# Fitting a minibinder to an acetyltransferase surface

How does a small protein engage a site where charged side chains, aromatic rings and exposed backbone lie side by side? Covering the oily patches pays, but any polar group buried along with them loses its water and needs a new partner. That is the problem posed by our target, a GCN5-like N-acetyltransferase from Paenibacillus.

The target sequence: MAAANIAARSLVIQRAASEHIALLQELYVEAARWRAARGIRLWDEHAFTDAYMKRFMQEREVFIALAGGDGIGCFAIQWSDTAIWRELDNEESSYLHRLVVSRKYSGMRLGYRLLERAEEYVKSEGKRFFRLDCMAENKGLNQYYTKAGFAFVRTATGEGWSANLYEKKARINTQHYFNLGAS

The starting minibinder, 69 residues long: SVSRDEYLSSEVMKAIYDAALDGSEALLAALRRAIDALTDVSEEEKERLFRQFGRQFRISYTRQQGGLQ

Predicted structure:
């Protein structure tokens, strides 16, 4: 497809700035609507207001993938996540959120490229663990993260949600994972 | 349970989420104002809607604060 070929040639993954707020907002709204059409009420598009986006970007390390000026994907990194990870939250960990790929570009393995870029970033920031979560009932997404090399940690539950927690050691050889399995 | 879409416009829902950025008290105050403005709804029903929708908005907002779920 022409769109996929253009994105492959012009793809830039960079720190988002204030000029990207509208593009990020569109990506989040698109993702919320796509999920809602499939019966998944994870995100409410009405929550992605201008004020929300500004505060979200102020509190997190947000990255955007651009193809010729089009926002085609994004992710956010935060350095703590006590709400979900609770007593497992620590200063050696980093947390990926808002991994979104535009539906127009879903055939490019862009999700894996965003994960790789995020892993490089958190490694460069000295973090030992690269963590994320997804809804426990989303079989496809759970398989996706397992294929991407993440190890299941546990299921966490809260009011109105249940999430599977995943972690990957932010090192080249995945030594942490093999040491746990070497017993 | 009653859908928020039956009583609250998109603009009103956005305003409630904006207030939620300042915490639970601000969220509830914004929701109270929106429900008090409803016409043809008894005071008893307004109170029931306030409690039901307050929980729903808080749950949705909490899910979105963490990002990927």

Nothing here is measured: the structures are predicted, and each change is judged by how the model rates the interface.

The binder's first helix lies along the target's stretch from D44 to R55, while its third helix and tail reach target W43, H97, R98 and M135. Each candidate is made from the best design so far, the incumbent, and compared with it. Substitutions always belong to the binder.

## The first helix and the end of the third

We begin with M13L+R63L. Binder M13 rests on target H46, and R63 hydrogen-bonds to the target backbone at R41 and G160. Computed binding goes down sharply, and the model cannot place the binder with confidence. Leucine's side chain cannot make arginine's hydrogen bonds, but either substitution could be responsible.

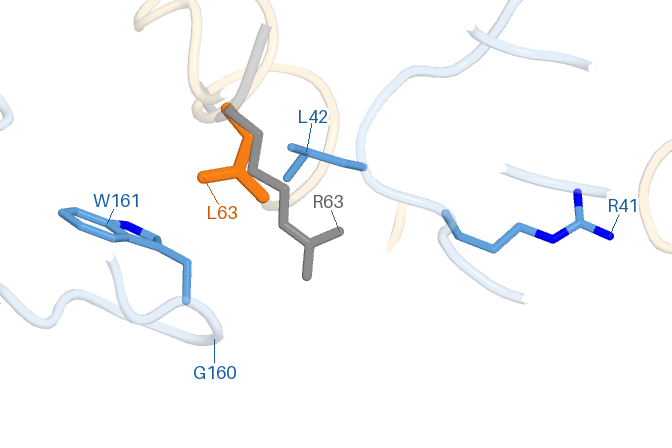
R63L, with the old side chain in gray, the new one in orange, and target R41, L42, G160 and W161 in blue. Here and below, any dashes link polar atoms that lie close in one sampled model; the text counts only contacts that most of the models share.

L21Y+R63M replaces the same arginine, along with a leucine that touches target A51 and Y52. Predicted binding is about the same, so the starting design stays. Y21 lies against target A51, Y52 and R55, while M63 trades the backbone bonds for contact with target L42 and W161. Those bonds seem dispensable when other contacts compensate.

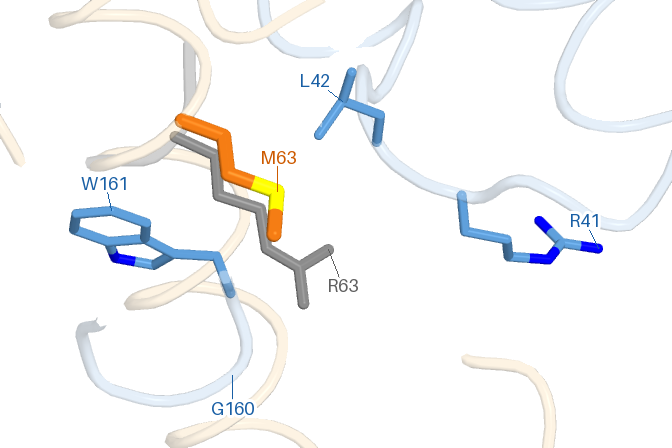
R63M beside target R41, L42, G160 and W161.

In Q65V+G66L, the old glutamine only grazes target Y52 and R60, and the glycine bonds through its backbone to target H97. Predicted binding is stronger, and this candidate becomes the incumbent. L66 keeps that bond and reaches target I84 and W161, V65's backbone bonds to target R60, and binder Q64 settles against target A47, F48 and Y52. Burying more nonpolar surface probably helps, though we cannot divide the credit.

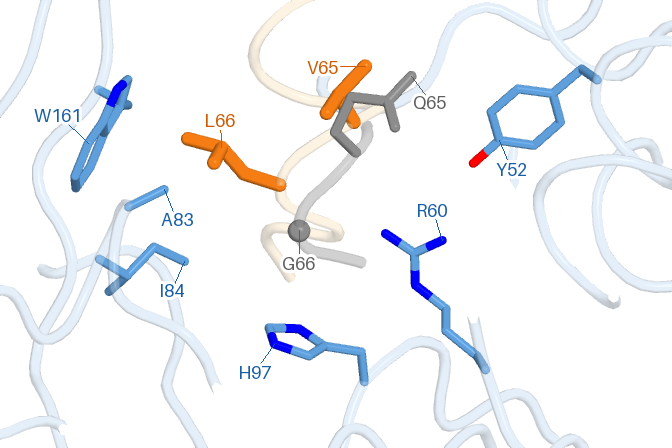
Q65V+G66L among target Y52, R60, I84, H97 and W161.

Now take Y17W+R63P. Binder Y17 hydrogen-bonds to target D44 and lies against H46 and A47; binder R63 holds the target backbone and touches L42. The predicted effect is strongly negative, with no reliable placement. Proline may distort the third helix, and tryptophan may fit poorly where tyrosine sits.

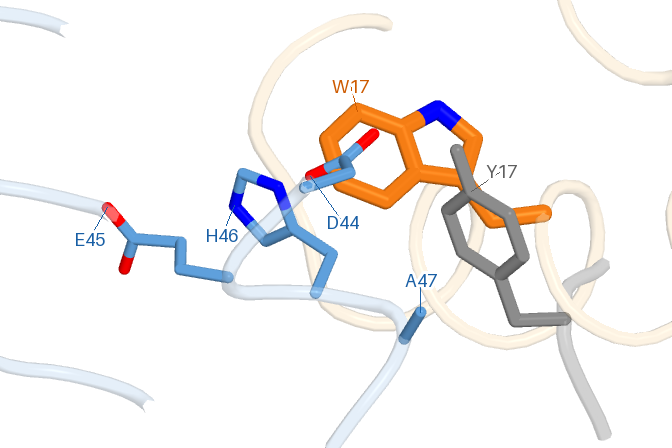
Y17W laid onto the incumbent's pose, beside target D44, H46 and A47.

Q64I+L66S changes the glutamine against target A47, F48 and Y52, and the leucine against target I84 and W161. Computed binding holds roughly steady, and the incumbent stays. I64 still touches target A47 and Y52, S66 touches only target I84, and binder Q69 gains a bond to the backbone of target R98. The contacts do not readily explain why losing packing costs so little.

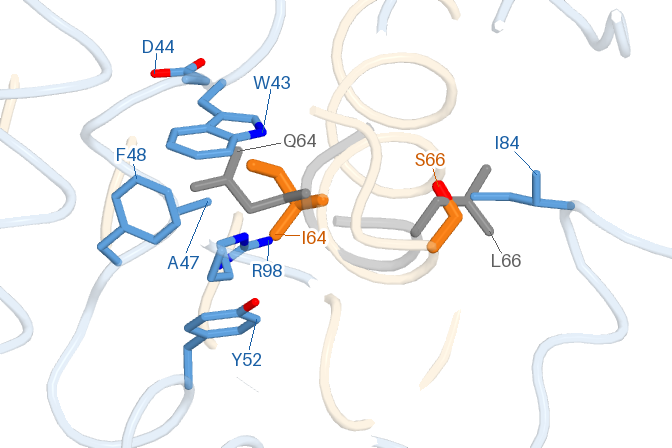
Q64I+L66S with target A47, F48, Y52, I84 and R98.

M13N+L66G alters the methionine on target H46 and removes the side chain on target I84 and W161. By the model, this candidate is far less likely to bind, and no trustworthy complex emerges. Since the starting design docks with glycine at 66, suspicion leans toward the short, polar asparagine, or the combination.

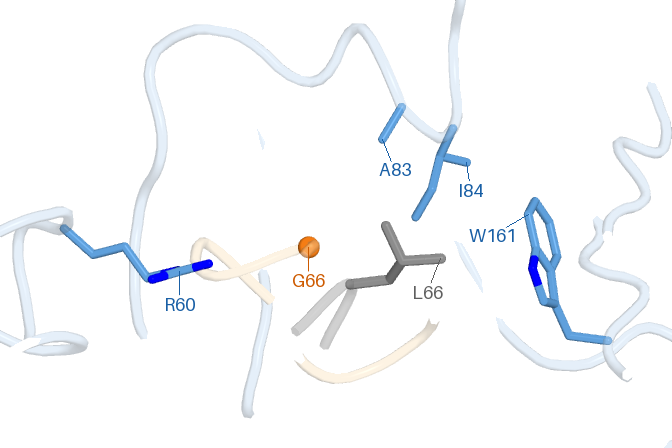
L66G laid onto the incumbent's pose, near target A83, I84 and W161.

## The tail and the helical faces

Consider D18P+Q69V. Binder D18 hydrogen-bonds to target T49, and the incumbent's Q69 bonds to target Y145 and the backbone of D133. Predicted binding is much weaker, and the binder's position becomes uncertain. Neither new side chain can form those bonds, and proline may also disturb the first helix.

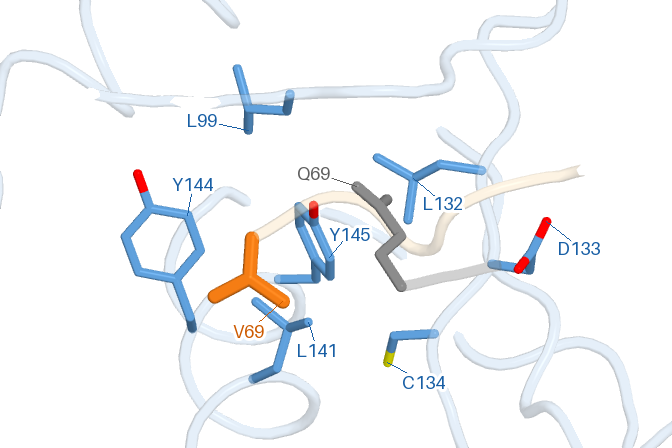
Q69V laid onto the incumbent's pose, among target L99, D133, C134 and Y145.

R63F+L68P replaces the arginine on target R41, L42 and G160, and a leucine nestled among target L42, M135 and W161. Computed binding goes down. F63 now covers target L42, W43, M135 and W161, while P68 moves to target I84 and W161, which binder L66 no longer touches. The tail appears to rearrange unfavorably, losing its backbone bond to target W43.

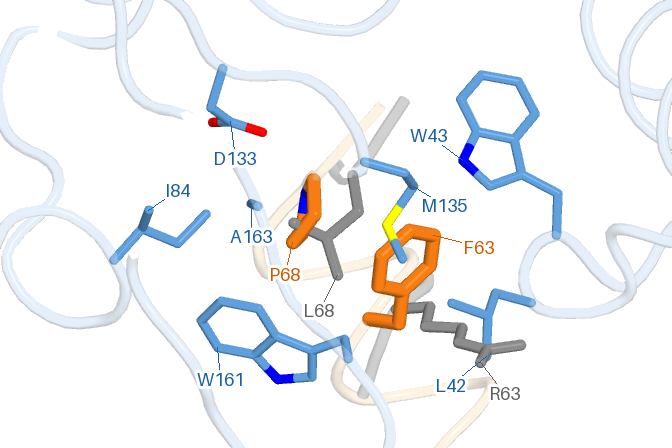
R63F+L68P with target L42, W43, I84, M135 and W161.

Y17S+L21E changes the tyrosine on target D44, H46 and A47, and the leucine on target A51, Y52 and R55. The predicted effect is large and negative. S17 reaches only target A47, while E21 keeps target Y52 and forms a salt bridge with R55. An exposed charge pair probably cannot repay the lost packing and hydrogen bonding.

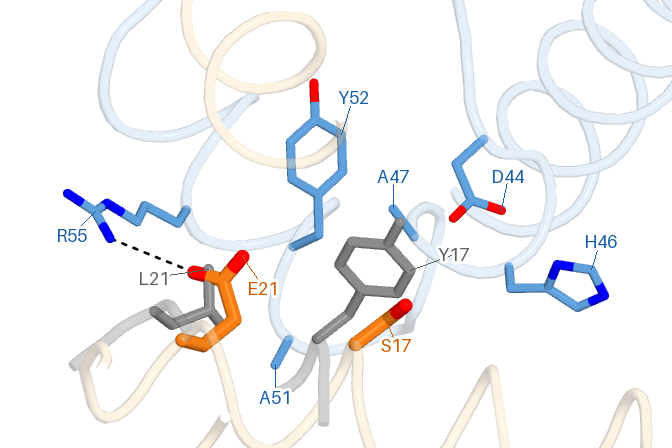
Y17S+L21E facing target D44, H46, A47, A51, Y52 and R55.

In M13K+G67D, we replace the methionine on target H46 and a glycine whose backbone bonds to target H97. The predicted effect is about neutral, and neither substitution is kept. K13 still leans on target H46, plausibly because its long carbon chain mimics methionine. D67 forms salt bridges with target R60 and R98, but binder R63 and Q64 lose bonds to target R41 and Y52, which may cancel the benefit.

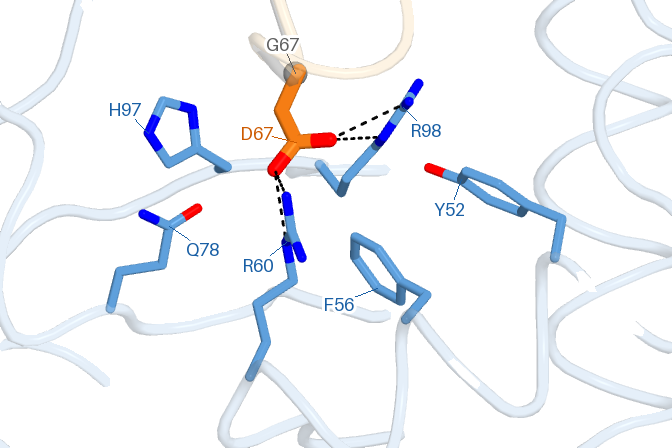
G67D near target R60, H97 and R98.

D18N+G67W changes that glycine again, together with the aspartate on target T49. The model finds this candidate less likely to bind. N18 preserves the hydrogen bond, but W67 leaves target H97 for L42 and C134, and binder Q64 and V65 lose their holds on target Y52 and R60. The bulky ring may displace the tail, although the lost charge at 18 could also matter.

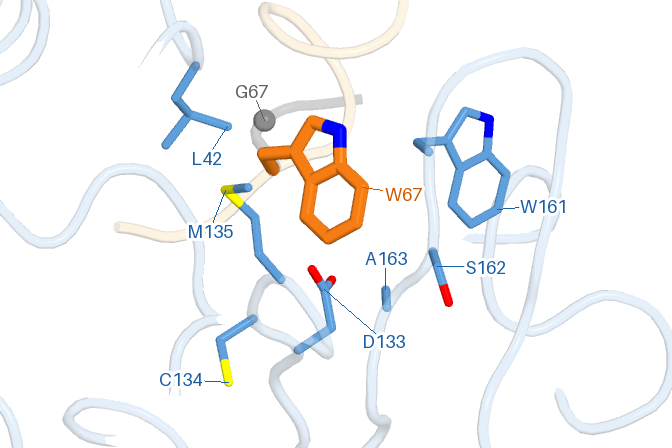
G67W with target L42, C134, M135 and W161.

S10T+Q69M involves a serine bonded to target H46 and the glutamine bonded to target D133 and Y145. Predicted binding is essentially unchanged, so the incumbent remains. T10 touches target H46 without the bond, and M69 lies along target L96 through L99 and against C134. Packing by a flexible side chain seems able to stand in for glutamine's polar contacts.

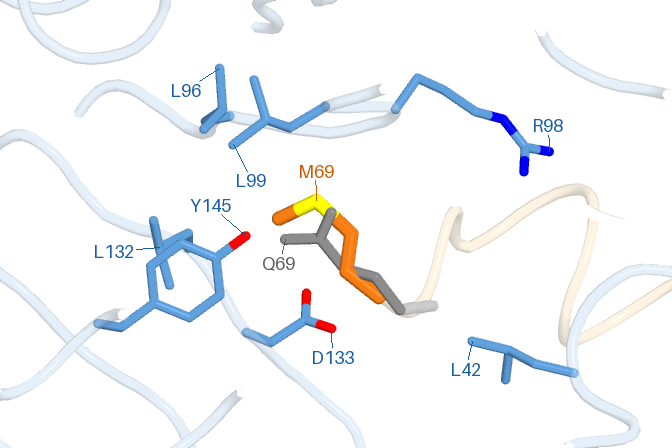
Q69M among target L96, R98, L99, D133 and Y145.

K14N+Q69E alters that same glutamine and a lysine lying across target H46 and T49. Computed binding goes down steeply, leaving no dependable arrangement to inspect. Glutamate cannot donate a hydrogen bond to a backbone carbonyl and is costly to bury, while asparagine lacks lysine's reach. Either might explain the drop.

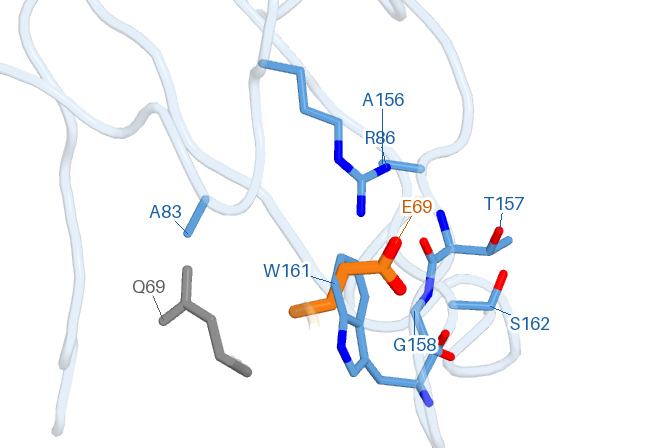
Q69E laid onto the incumbent's pose, with target A83, R86, T157 and W161.

With D18L+L68A, the residues in question are the aspartate on target T49 and the leucine among target L42, M135 and W161. Predicted binding is far weaker, and the model settles on no convincing complex. A plausible reading is a double loss, of a polar anchor on the first helix and of hydrophobic bulk in the tail.

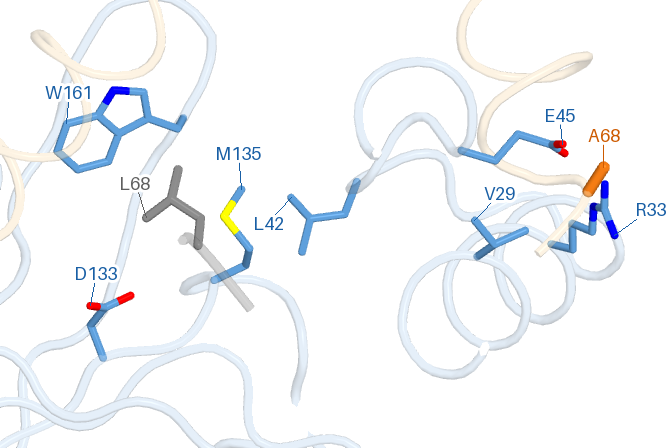
L68A laid onto the incumbent's pose, with target L42, M135 and W161.

## Around the target's D44 and Y52

Q64F+L68Y replaces that tail leucine and the glutamine that bonds to the backbone of target D44 while touching A47, F48 and Y52. The predicted effect is negative. Both rings keep the old packing and extend it, F64 to target R98 and Y68 to target C134 and A163. However, binder V65 and Q69 lose bonds to target R60 and D133, suggesting that the added bulk shifts the neighbors.

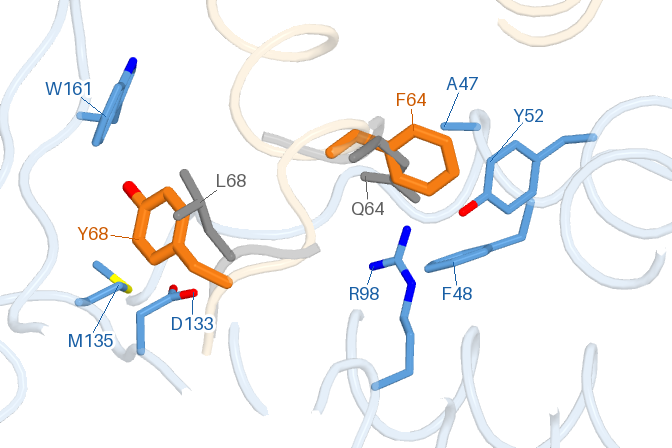
Q64F+L68Y with target F48, Y52, R98, M135 and W161.

D18E+Q64K lengthens the acid on target T49 and puts a charge where glutamine meets target D44, A47, F48 and Y52. Binding becomes much less likely, by the model. E18 and K64 retain the packing, but the hydrogen bonds to target T49, D44 and Y52 disappear. Glutamate may overshoot its partner, and lysine may be uncomfortable near target R98.

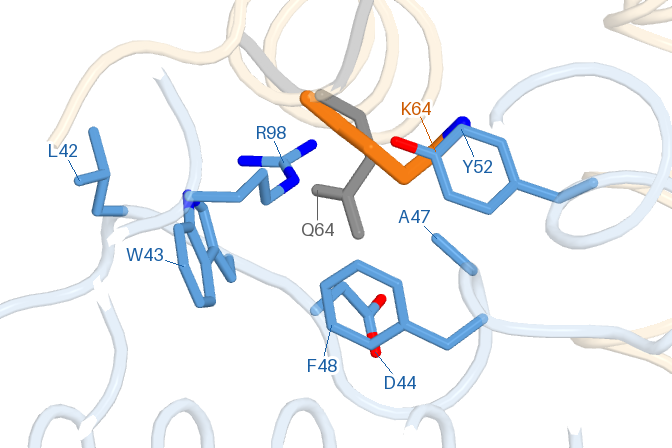
Q64K among target D44, A47, F48, Y52 and R98.

Y17R+Q69Y changes the tyrosine bonded to target D44 and the glutamine bonded to target D133 and Y145. Computed binding goes a long way down. R17 forms a salt bridge with target D44, but binder R4 loses its own, and binder S10 and M13 leave target H46. Y69 shifts toward target L42, M135 and A163. The arginines may be competing for the same acid, though the altered tail could contribute.

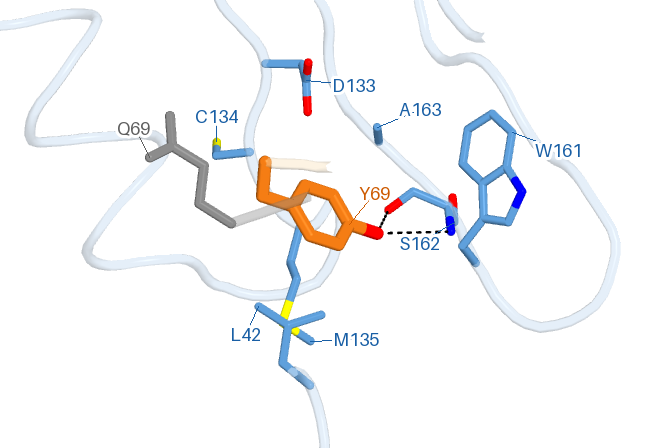
Q69Y beside target L42, C134, M135, S162 and A163.

S60N+Y61W changes third-helix residues that have no consistent contact with the target. Computed binding goes up, and this candidate becomes the incumbent. N60 hydrogen-bonds to target D44, and W61 rests on target Y52. Binder Q64 exchanges its bond to the backbone of target D44 for bonds to target R98 and the backbone of A47. The pair probably helps by widening the interface, with neither contribution isolated.

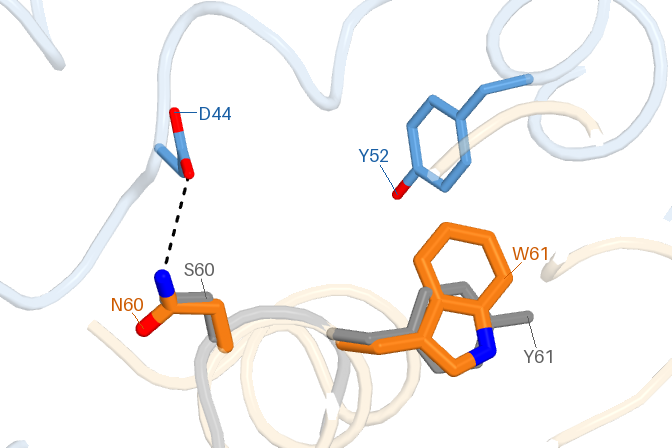
S60N+Y61W facing target D44 and Y52.

## The whole interface

The best design overall carries Q65V+G66L and S60N+Y61W, and its predicted binding is far stronger than that of the start, with a confidently modelled interface.

Its sequence: SVSRDEYLSSEVMKAIYDAALDGSEALLAALRRAIDALTDVSEEEKERLFRQFGRQFRINWTRQVLGLQ

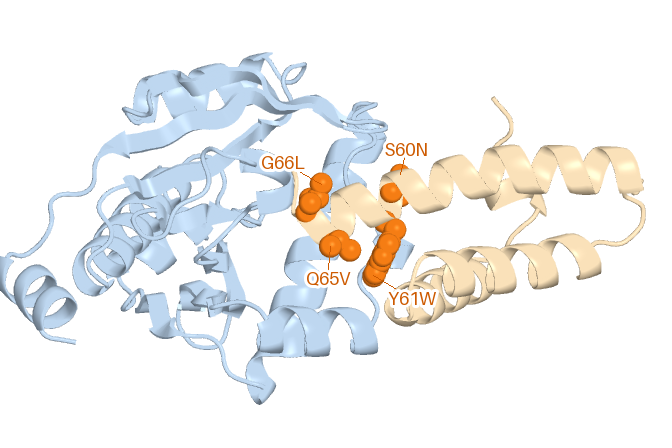
The final complex, with the target in pale blue, the binder in pale orange, and side chains that differ from the start as orange spheres.

So what does this target want? The substitutions come in pairs, so preferences at single positions are inferences. On the binder's first helix, the predictions favor tyrosine at 17 for target D44, aspartate at 18 for target T49, a long unbranched chain at 13 over target H46, and leucine or tyrosine at 21 against target Y52.

On the third helix, they favor an amide at 60 for target D44 and a large ring at 61 for target Y52, along with valine and leucine at 65 and 66. Arginine or methionine can serve at 63, and glutamine or isoleucine at 64. In the tail, they favor leucine at 68 among target L42, M135 and W161, and accept glycine or aspartate at 67 and a flexible, neutral glutamine or methionine at 69.

They disfavor candidates that introduce proline, shorten the first helix's contact residues, put a charge at binder position 64 or 69, or crowd the tail with rings. Added contacts look most useful when the surrounding network of hydrogen bonds largely survives.